# Substitutions in a minibinder against an anti-sigma factor antagonist

The target was an anti-sigma factor antagonist from Micromonosporaceae.

Target sequence: MRATITEHRPDVAVLHLRGELDADTSNELRVVLAELLERPVPRIVVDLTELKFCDSIGLSTFIISKEVIVARGGWLSFASADPFLTKLLRTVGLSRYFAIFPEVDDAIAAGQL

Starting binder sequence: SLEETLEFIAELKDNIRSYSRENPELNPDTVRDILDLFDELERDVRRALRRLEAREGGDDDDD

Structure prediction before any mutation:
Amino acid sequence: MRATITEHRPDVAVLHLRGELDADTSNELRVVLAELLERPVPRIVVDLTELKFCDSIGLSTFIISKEVIVARGGWLSFASADPFLTKLLRTVGLSRYFAIFPEVDDAIAAGQL
Amino acid sequence: SLEETLEFIAELKDNIRSYSRENPELNPDTVRDILDLFDELERDVRRALRRLEAREGGDDDDD
């Protein structure tokens, strides 16, 4: 799994994930998210365009991070989720918990409102 | 299936508990709020499962 961060105005970080997120790679995600959580009010779009797989450990990492982010007045949303991840979130009822957008630009625009 | 959904939620709860043990600096209220969310989700899924079972037991396939 590979993670890169791009900055977008105003004060939005886009976290680009590539590959597979599972028990073997979840620590890499935790490290990157911990860096973003040093921000006073984290605003994060997780770009899933190139993420091929996410298991329950990966999803749990996002849930915990979102709760920490929201406690600081920030937000975390997903963009470009593939059909499998979108279906998984809807099936477990988490689609109401995570905002999911078709494109990164949609997620950024929604956060500006 | 709804039963598989309940099993997945149970996995998420176990993962959250493990994460909390590995990160003792996390606010315990945050961990409790997350687990409460999953308890709500489980309740919603069980309600949906009861509705599905009632429809299978009742013949309301119509128009």
């Amino acid at each position: 799994m590979r993670a890169t961060i791009t900055e977008h105005r105003p004060d939005v970080a886009v976290l680009h994930l590539r590959g597979e997120l599972d028990a073997d790679t979840s620590n890499e995600l935790r490290v990157v998210l911990a860096e973003l959580l040093e921000r006073p009010v984290p605003r994060i779009v997780v770009d899933l365009t190139e993420l091929k797989f996410c298991d329950s450990i990966g999803l749990s990492t996002f849930i915990i991070s979102k709760e920490v982010i929201v406690a600081r007045g920030g937000w975390l949303s997903f963009a470009s989720a593939d059909p499998f991840l979108t279906k998984l979130l809807r099936t477990v009822g988490l689609s109401r918990y995570f905002a999911i957008f078709p494109e990164v630009d949609d997620a950024i625009a929604a956060g500006q409102l | 299936s709804l039963e598989e959904t309940l099993e997945f939620i149970a996995e998420l709860k176990d993962n959250i508990r493990s994460y909390s043990r590995e990160n003792p600096e996390l606010n315990p209220d945050t961990v409790r709020d997350i687990l409460d969310l999953f308890d709500e989700l489980e309740r919603d899924v069980r309600r949906a499962l009861r509705r599905l079972e009632a429809r299978e037991g009742g013949d309301d396939d119509d128009d």

All structures and binding effects described here were predicted by computer, not measured in a lab.

## 1. F8->I

The first design replaced aromatic F8, in the binder's first helix, with a smaller, branched isoleucine. The starting binder had no reliable placement on the target, so the old residue's partners were unknown. Predicted affinity decreased. The variant could not be placed either, leaving no contacts to explain why, and the starting sequence remained the parent.

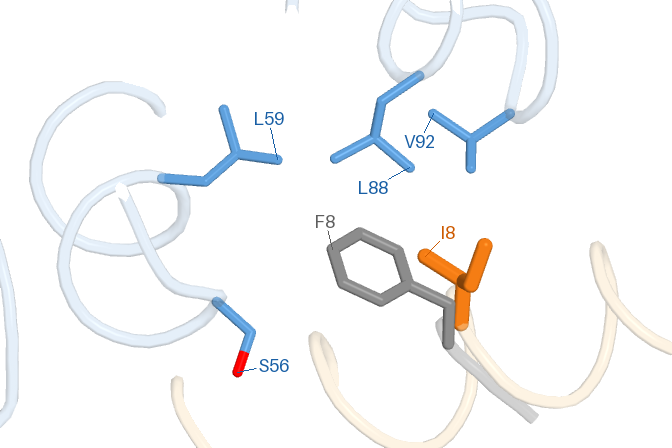
F8->I with target S56, L59, L88 and V92, showing the old side chain in gray, the new one in orange and target residues in blue. Each close-up shows one of several predicted models, with close polar atoms joined by dashes; the description keeps to bonds found in a majority of the models.

## 2. N15->K

Further along helix 1, N15, also without known partners, went from a short neutral amide to a long, positively charged lysine. The modelled interaction got weaker. With the binding position still uncertain, the cause was unclear, and the substitution was dropped.

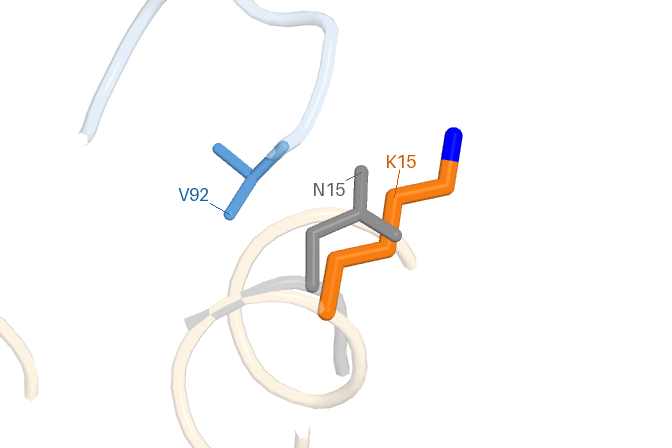
N15->K with target V92, the old binder superimposed on the new pose.

## 3. Y19->M, L41->V and E42->Q

This design exchanged a tyrosine in helix 1 for flexible methionine, while shortening a leucine and removing a negative charge in helix 2. None of the old residues had dependable contacts. Predicted affinity increased greatly, and the design became the parent with all three substitutions.

The binder now had a defined position. M19 lay against target S60, T61 and I64, V41 met target V92, and Q42 had no lasting partner. Both new hydrophobic side chains plausibly suited the nonpolar surface there, but this design alone could not apportion the credit.

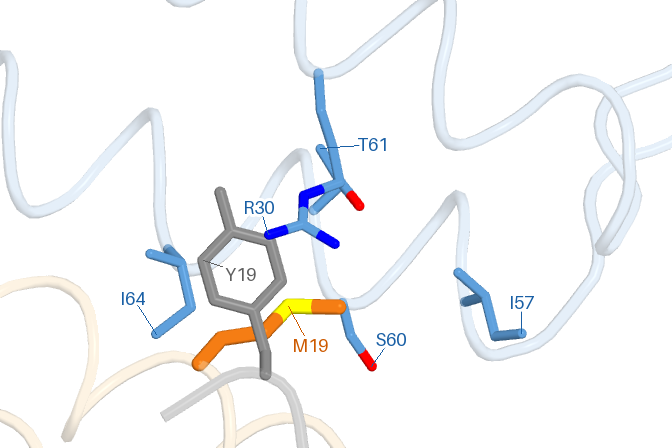
Y19->M with target R30, I57, S60, T61 and I64.

## 4. F8->R, I9->L and E25->I

In the new parent, F8 rested against target D55, S56, L59, L88 and V92, and I9 also touched V92. E25, in the loop between the binder's helices, formed a salt bridge with target R72. Changing all three made the modelled interaction much weaker, with no reliable placement left. Putting a charge beside hydrophobic residues and removing the salt bridge were both plausible costs.

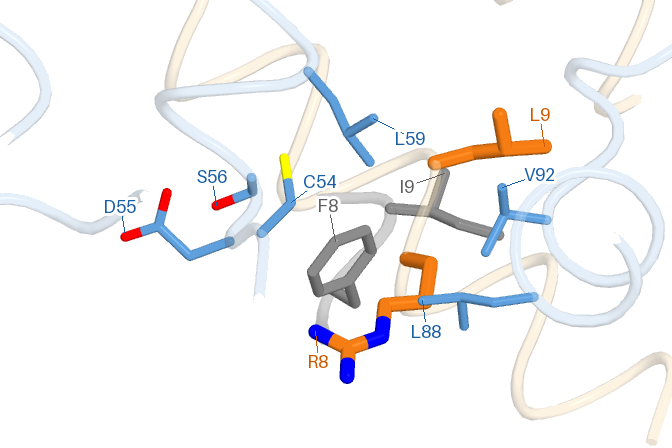
F8->R and I9->L with target C54, D55, S56, L59, L88 and V92.

## 5. F8->M

Here the only substitution turned the ring spanning target D55, S56, L59, L88 and V92 into a slimmer hydrophobic chain. Predicted affinity decreased sharply. M8 reached only S56 and V92, while binder N15 lost target I57 and binder V41 lost target V92. In this background, methionine apparently could not cover the patch as the flat ring had.

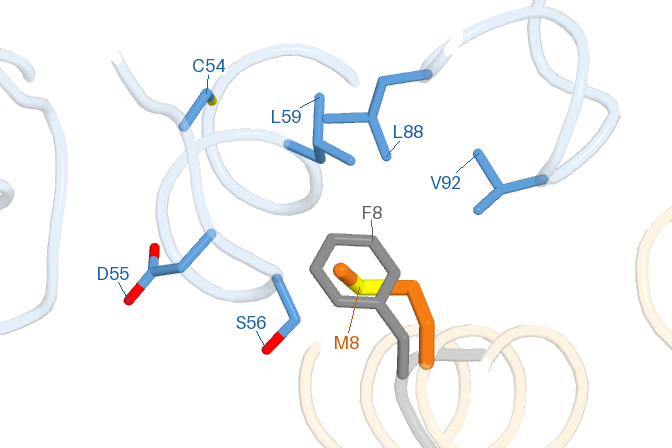
F8->M with target C54, D55, S56, L59, L88 and V92.

## 6. F8->W, L12->G and M19->L

Three residues along one face of helix 1 changed together: F8 on its patch, L12 against target S56, L59 and V92, and M19 against target S60, T61 and I64. The modelled interaction got far weaker, and the binder's position became uncertain. Glycine removes a side chain and tends to destabilize helices, making it a natural suspect, though the bulkier tryptophan or branched leucine could also have fitted poorly.

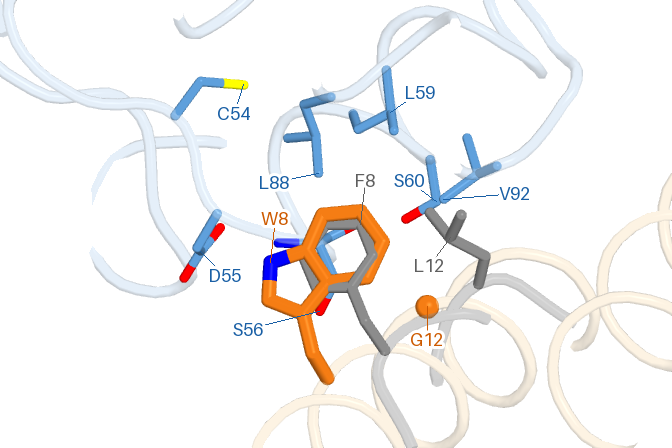
F8->W and L12->G with target C54, D55, S56, L59, S60, L88 and V92.

## 7. I16->L, M19->I and E25->W

Binder I16 had touched target S60, I63 and I64, next to M19 on S60, T61 and I64. Both were reshaped, and tryptophan replaced the E25 that paired with target R72. A large decrease in predicted affinity followed, with no dependable complex. The helix substitutions preserved hydrophobicity, so side-chain shape may have mattered, but the missing salt bridge was another candidate.

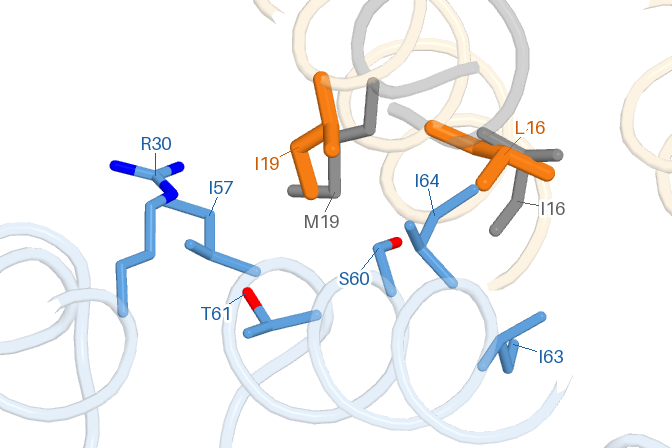
M19->I and I16->L with target R30, I57, S60, T61, I63 and I64.

## 8. F8->M, I16->V and L26->V

This design trimmed F8 on the patch around target V92, I16 on target S60, I63 and I64, and the loop residue L26 on target I64, E67 and V68. Predicted affinity was essentially unchanged, and the parent was kept.

On the target, M8 retained L88 and V92, V16 only I63, and V26 only E67. Binder N15 lost its hydrogen bonds to target S56 and its contact with I57. Helix 2, however, gained a hydrogen bond from T30 to target E67, a contact from I34 to target Y97, and a salt bridge from E40 to target R96. These may have offset the cost that F8->M carried alone.

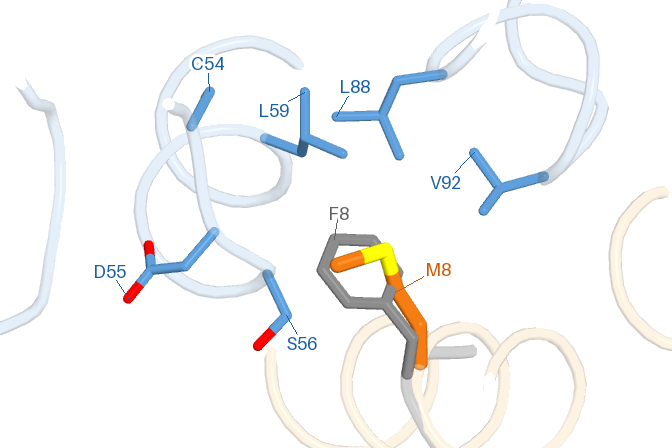
F8->M with target C54, D55, S56, L59, L88 and V92.

## 9. I34->V

I34, in helix 2, lay against target I63 and E67, and valine shortened it by a single carbon. The modelled interaction became much weaker. V34 kept both partners and added target Y97, but binder I16 lost target S60 and I64, and binder N15 lost target I57. The smaller residue may have altered how the helices sat together, although its own contacts did not explain the drop.

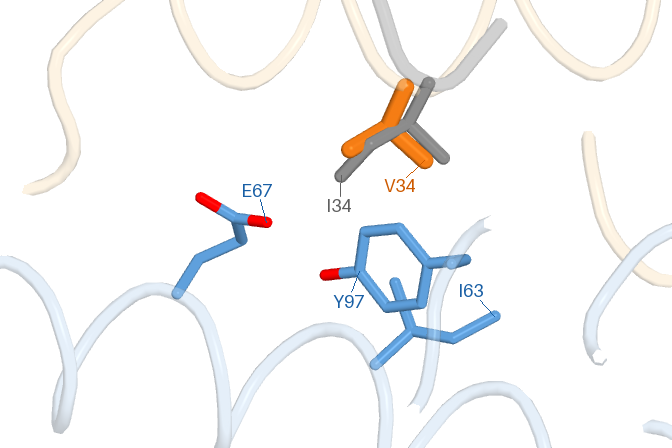
I34->V with target I63, E67 and Y97.

## 10. M19->Q

Glutamine put a polar chain of similar length where M19 had met target S60, T61 and I64. Predicted affinity decreased steeply. Q19 hydrogen-bonded to S60 and T61 and still touched I64, and binder I34 gained target Y97. Meanwhile, binder N15 lost its hydrogen bonds to target S60 and the S56 backbone, and binder L12 lost target V92. The new amide may have competed with N15, and its bonds probably did not repay the cost of shedding water.

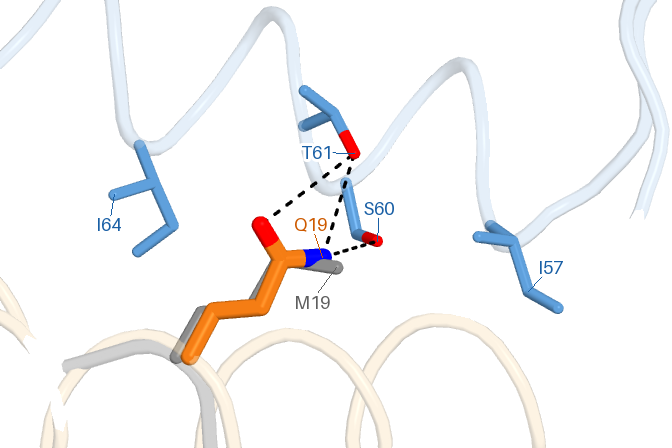
M19->Q with target I57, S60, T61 and I64.

## 11. F8->M, V41->Q and R51->A

The substitution of F8, on its patch around target L88 and V92, was paired with two in helix 2. V41 had touched target V92, whereas R51 had no consistent partner. The modelled interaction stayed about as strong, so none was carried forward.

M8 kept all the ring's partners except target L59. Q41 touched target V92 and G93 and hydrogen-bonded to the T91 backbone, while A51 stayed off the interface. Binder N15 lost target I57, and binder M19 lost target T61. The new hydrogen bond may have helped compensate, again suggesting that the cost of M8 depended on the surrounding sequence.

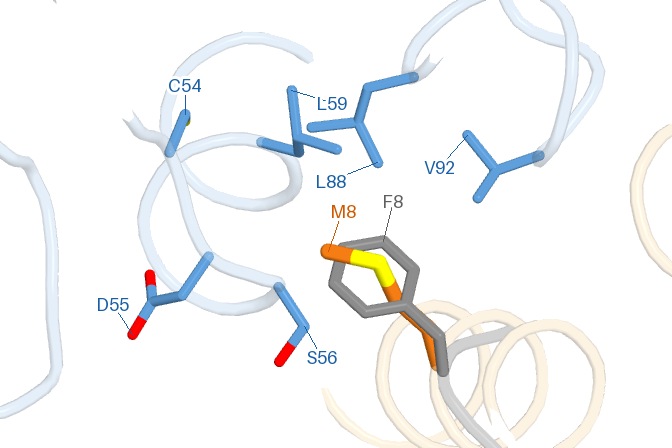
F8->M with target C54, D55, S56, L59, L88 and V92.

## 12. E25->Y, T30->Y and F38->I

Tyrosines replaced E25, the partner of target R72, and T30, which touched target E67. F38, lying against target I63 and L94 from helix 2, became isoleucine. Predicted affinity decreased by a wide margin.

Y25 found no stable partner, and I38 kept only L94. Y30 hydrogen-bonded to the target I63 backbone and touched I63, E67 and Y97, while binder I34 and L37 gained target Y97 and L94, respectively. In helix 1, however, T5, I9 and N15 lost their links to target T91, V92 and S60, respectively. The binder may have tilted toward helix 2 at the expense of helix 1.

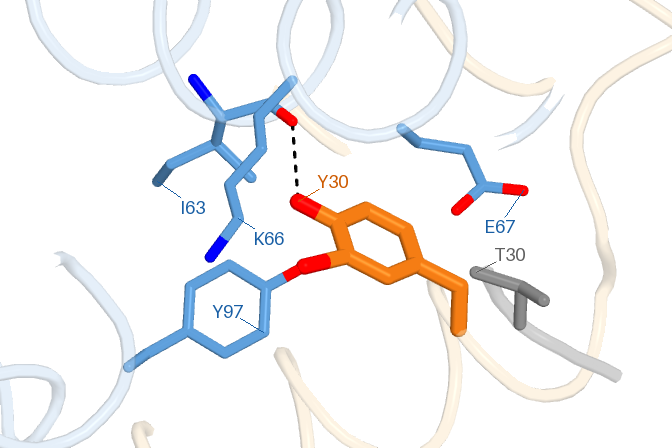
T30->Y with target I63, K66, E67 and Y97.

## 13. F8->M, L12->D and L26->M

Methionines went in for F8, on its usual patch, and L26, on target I64, E67 and V68. Aspartate replaced L12, which touched target S56, L59 and V92. The result was a far weaker modelled interaction without a trustworthy placement. Burying a carboxylate against leucine and valine was a likely penalty, though it was not tested separately.

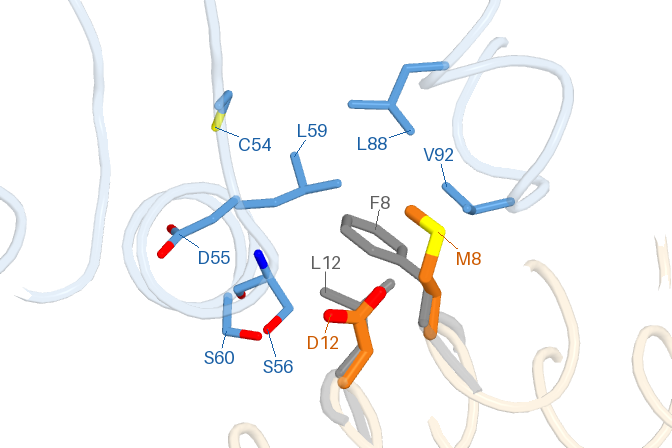
F8->M and L12->D with target C54, D55, S56, L59, S60, L88 and V92, the variant superimposed on the earlier design's pose.

## 14. M19->Y

This design restored the original tyrosine where M19 contacted target S60, T61 and I64, leaving binder V41 and Q42 in place. Predicted affinity decreased greatly, and the binder could no longer be positioned reliably. The gain in design 3 therefore depended on M19, whatever the other two substitutions added. Together with the glutamine result, this suggested that the site preferred a slender, nonpolar chain.

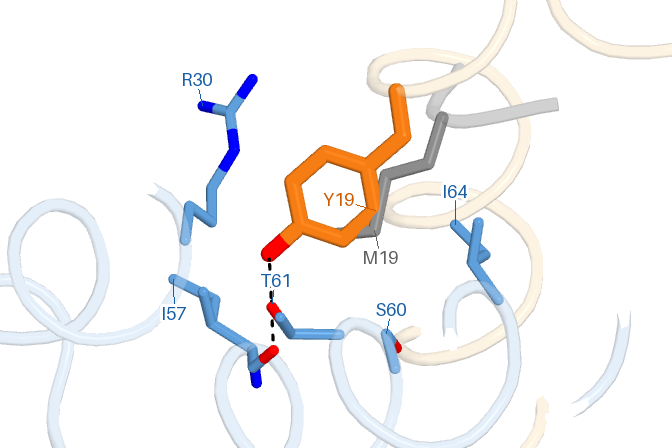
M19->Y with target R30, I57, S60, T61 and I64.

## 15. E22->R, E25->I and I34->N

Binder E22, at the end of helix 1, had formed a salt bridge with target R30, as E25 had with target R72. One was reversed in charge and the other made hydrophobic, while I34, against target I63 and E67, became polar. The modelled interaction got much weaker, and no clear arrangement emerged. Charge repulsion, lost salt bridges and poorer hydrophobic packing could each have contributed.

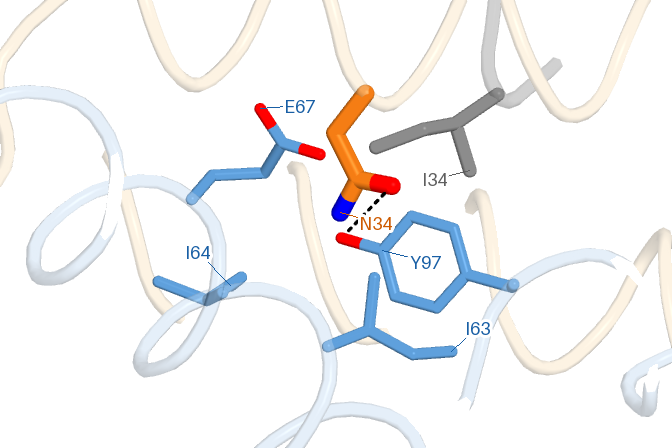
I34->N with target I63, I64, E67 and Y97.

## 16. L26->Q

The loop leucine touching target I64, E67 and V68 was exchanged for glutamine. There was a large decrease in predicted affinity, and the binder's location became doubtful. A polar amide was probably a poor match for a site flanked by isoleucine and valine, or for the binder's own loop.

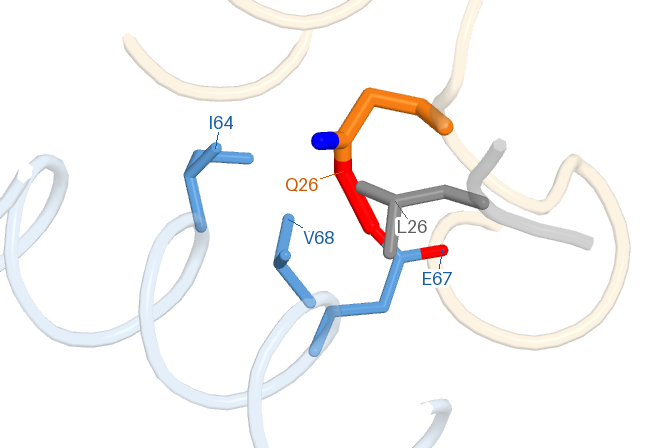
L26->Q with target I64, E67 and V68.

## 17. L37->G

L37, in helix 2, only grazed target V92, G93 and L94, and glycine removed its side chain entirely. Predicted affinity hardly moved, and the parent stayed. G37 made no persistent contact, suggesting that the leucine had contributed little. Binder I16 also lost target S60 and I64, so those same losses were unlikely to be the whole explanation for design 9.

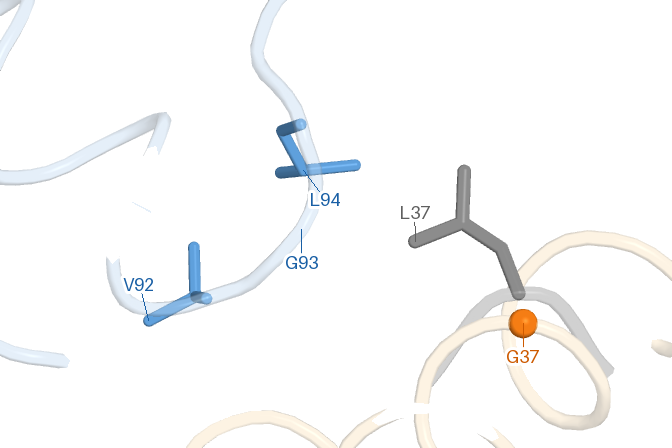
L37->G with target V92, G93 and L94.

## 18. L26->V

L26, against target I64, E67 and V68, was shortened to valine, this time with no accompanying substitutions. The modelled interaction got stronger, and this design became the parent.

V26 touched only E67. Binder I34 gained target Y97 and binder F38 gained target V92, while F8 lost target L59, and N15 lost target I57 and one hydrogen bond to S56. A compact residue that stayed nonpolar, unlike glutamine, may have let helix 2 settle more favorably. The contacts did not fully explain the gain, since the Y97 contact had also appeared in designs predicted to be weaker.

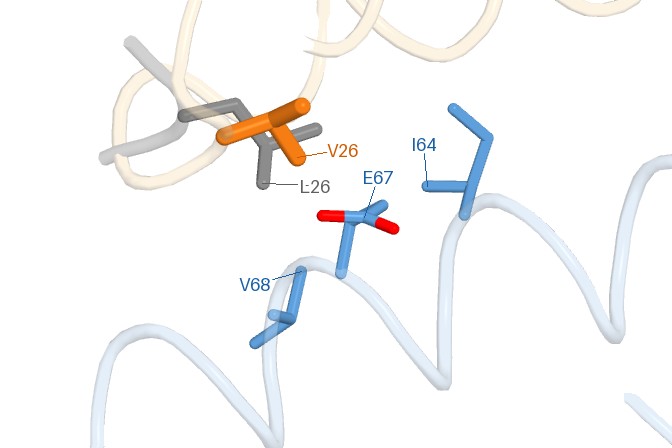
L26->V with target I64, E67 and V68.

## What the predictions favored

Design 18 was the best overall, carrying Y19->M, L26->V, L41->V and E42->Q. It had a confidently modelled interface and far higher predicted affinity than the starting binder.

Final binder sequence: SLEETLEFIAELKDNIRSMSRENPEVNPDTVRDILDLFDEVQRDVRRALRRLEAREGGDDDDD

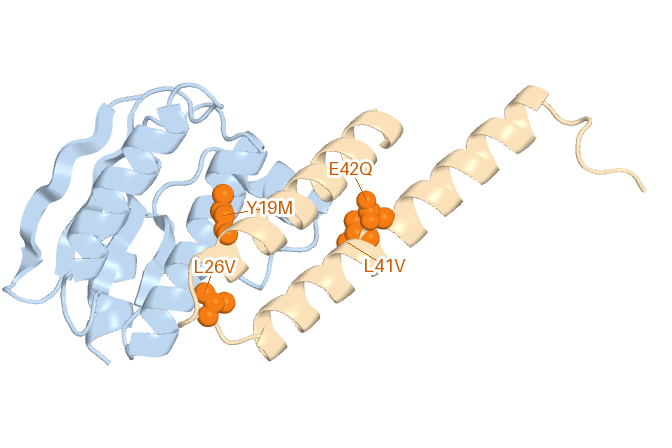
The final complex, with the target in pale blue, the binder in pale orange and side chains that differ from the start as orange spheres.

The predictions favored a largely hydrophobic face on binder helix 1. F8, I9 and L12 gathered around target V92, with F8 also reaching target L88 and L12 reaching target L59. I16 covered target I63 and I64, and slender M19 lay over target S60 and I64. Beside these, polar E11 and N15 supplied hydrogen bonds to target S56, and N15 also to S60.

In the loop, the models preferred small, nonpolar valine at position 26. E25 paired with target R72, and every design that replaced it had lower predicted affinity, though always alongside other substitutions. From helix 2, hydrophobic I34, F38 and V41 met target Y97, L94 and V92. Position 37 tolerated glycine, and position 41 accepted glutamine in one combination.

The clearest things to avoid, according to the predictions, were tyrosine or glutamine at binder position 19, glutamine at 26, valine at 34, and methionine at 8 on its own. Combinations that put a charge at 8 or 12, or glycine at 12, also fared badly. Well-fitted nonpolar side chains generally did more for predicted affinity than extra hydrogen bonds.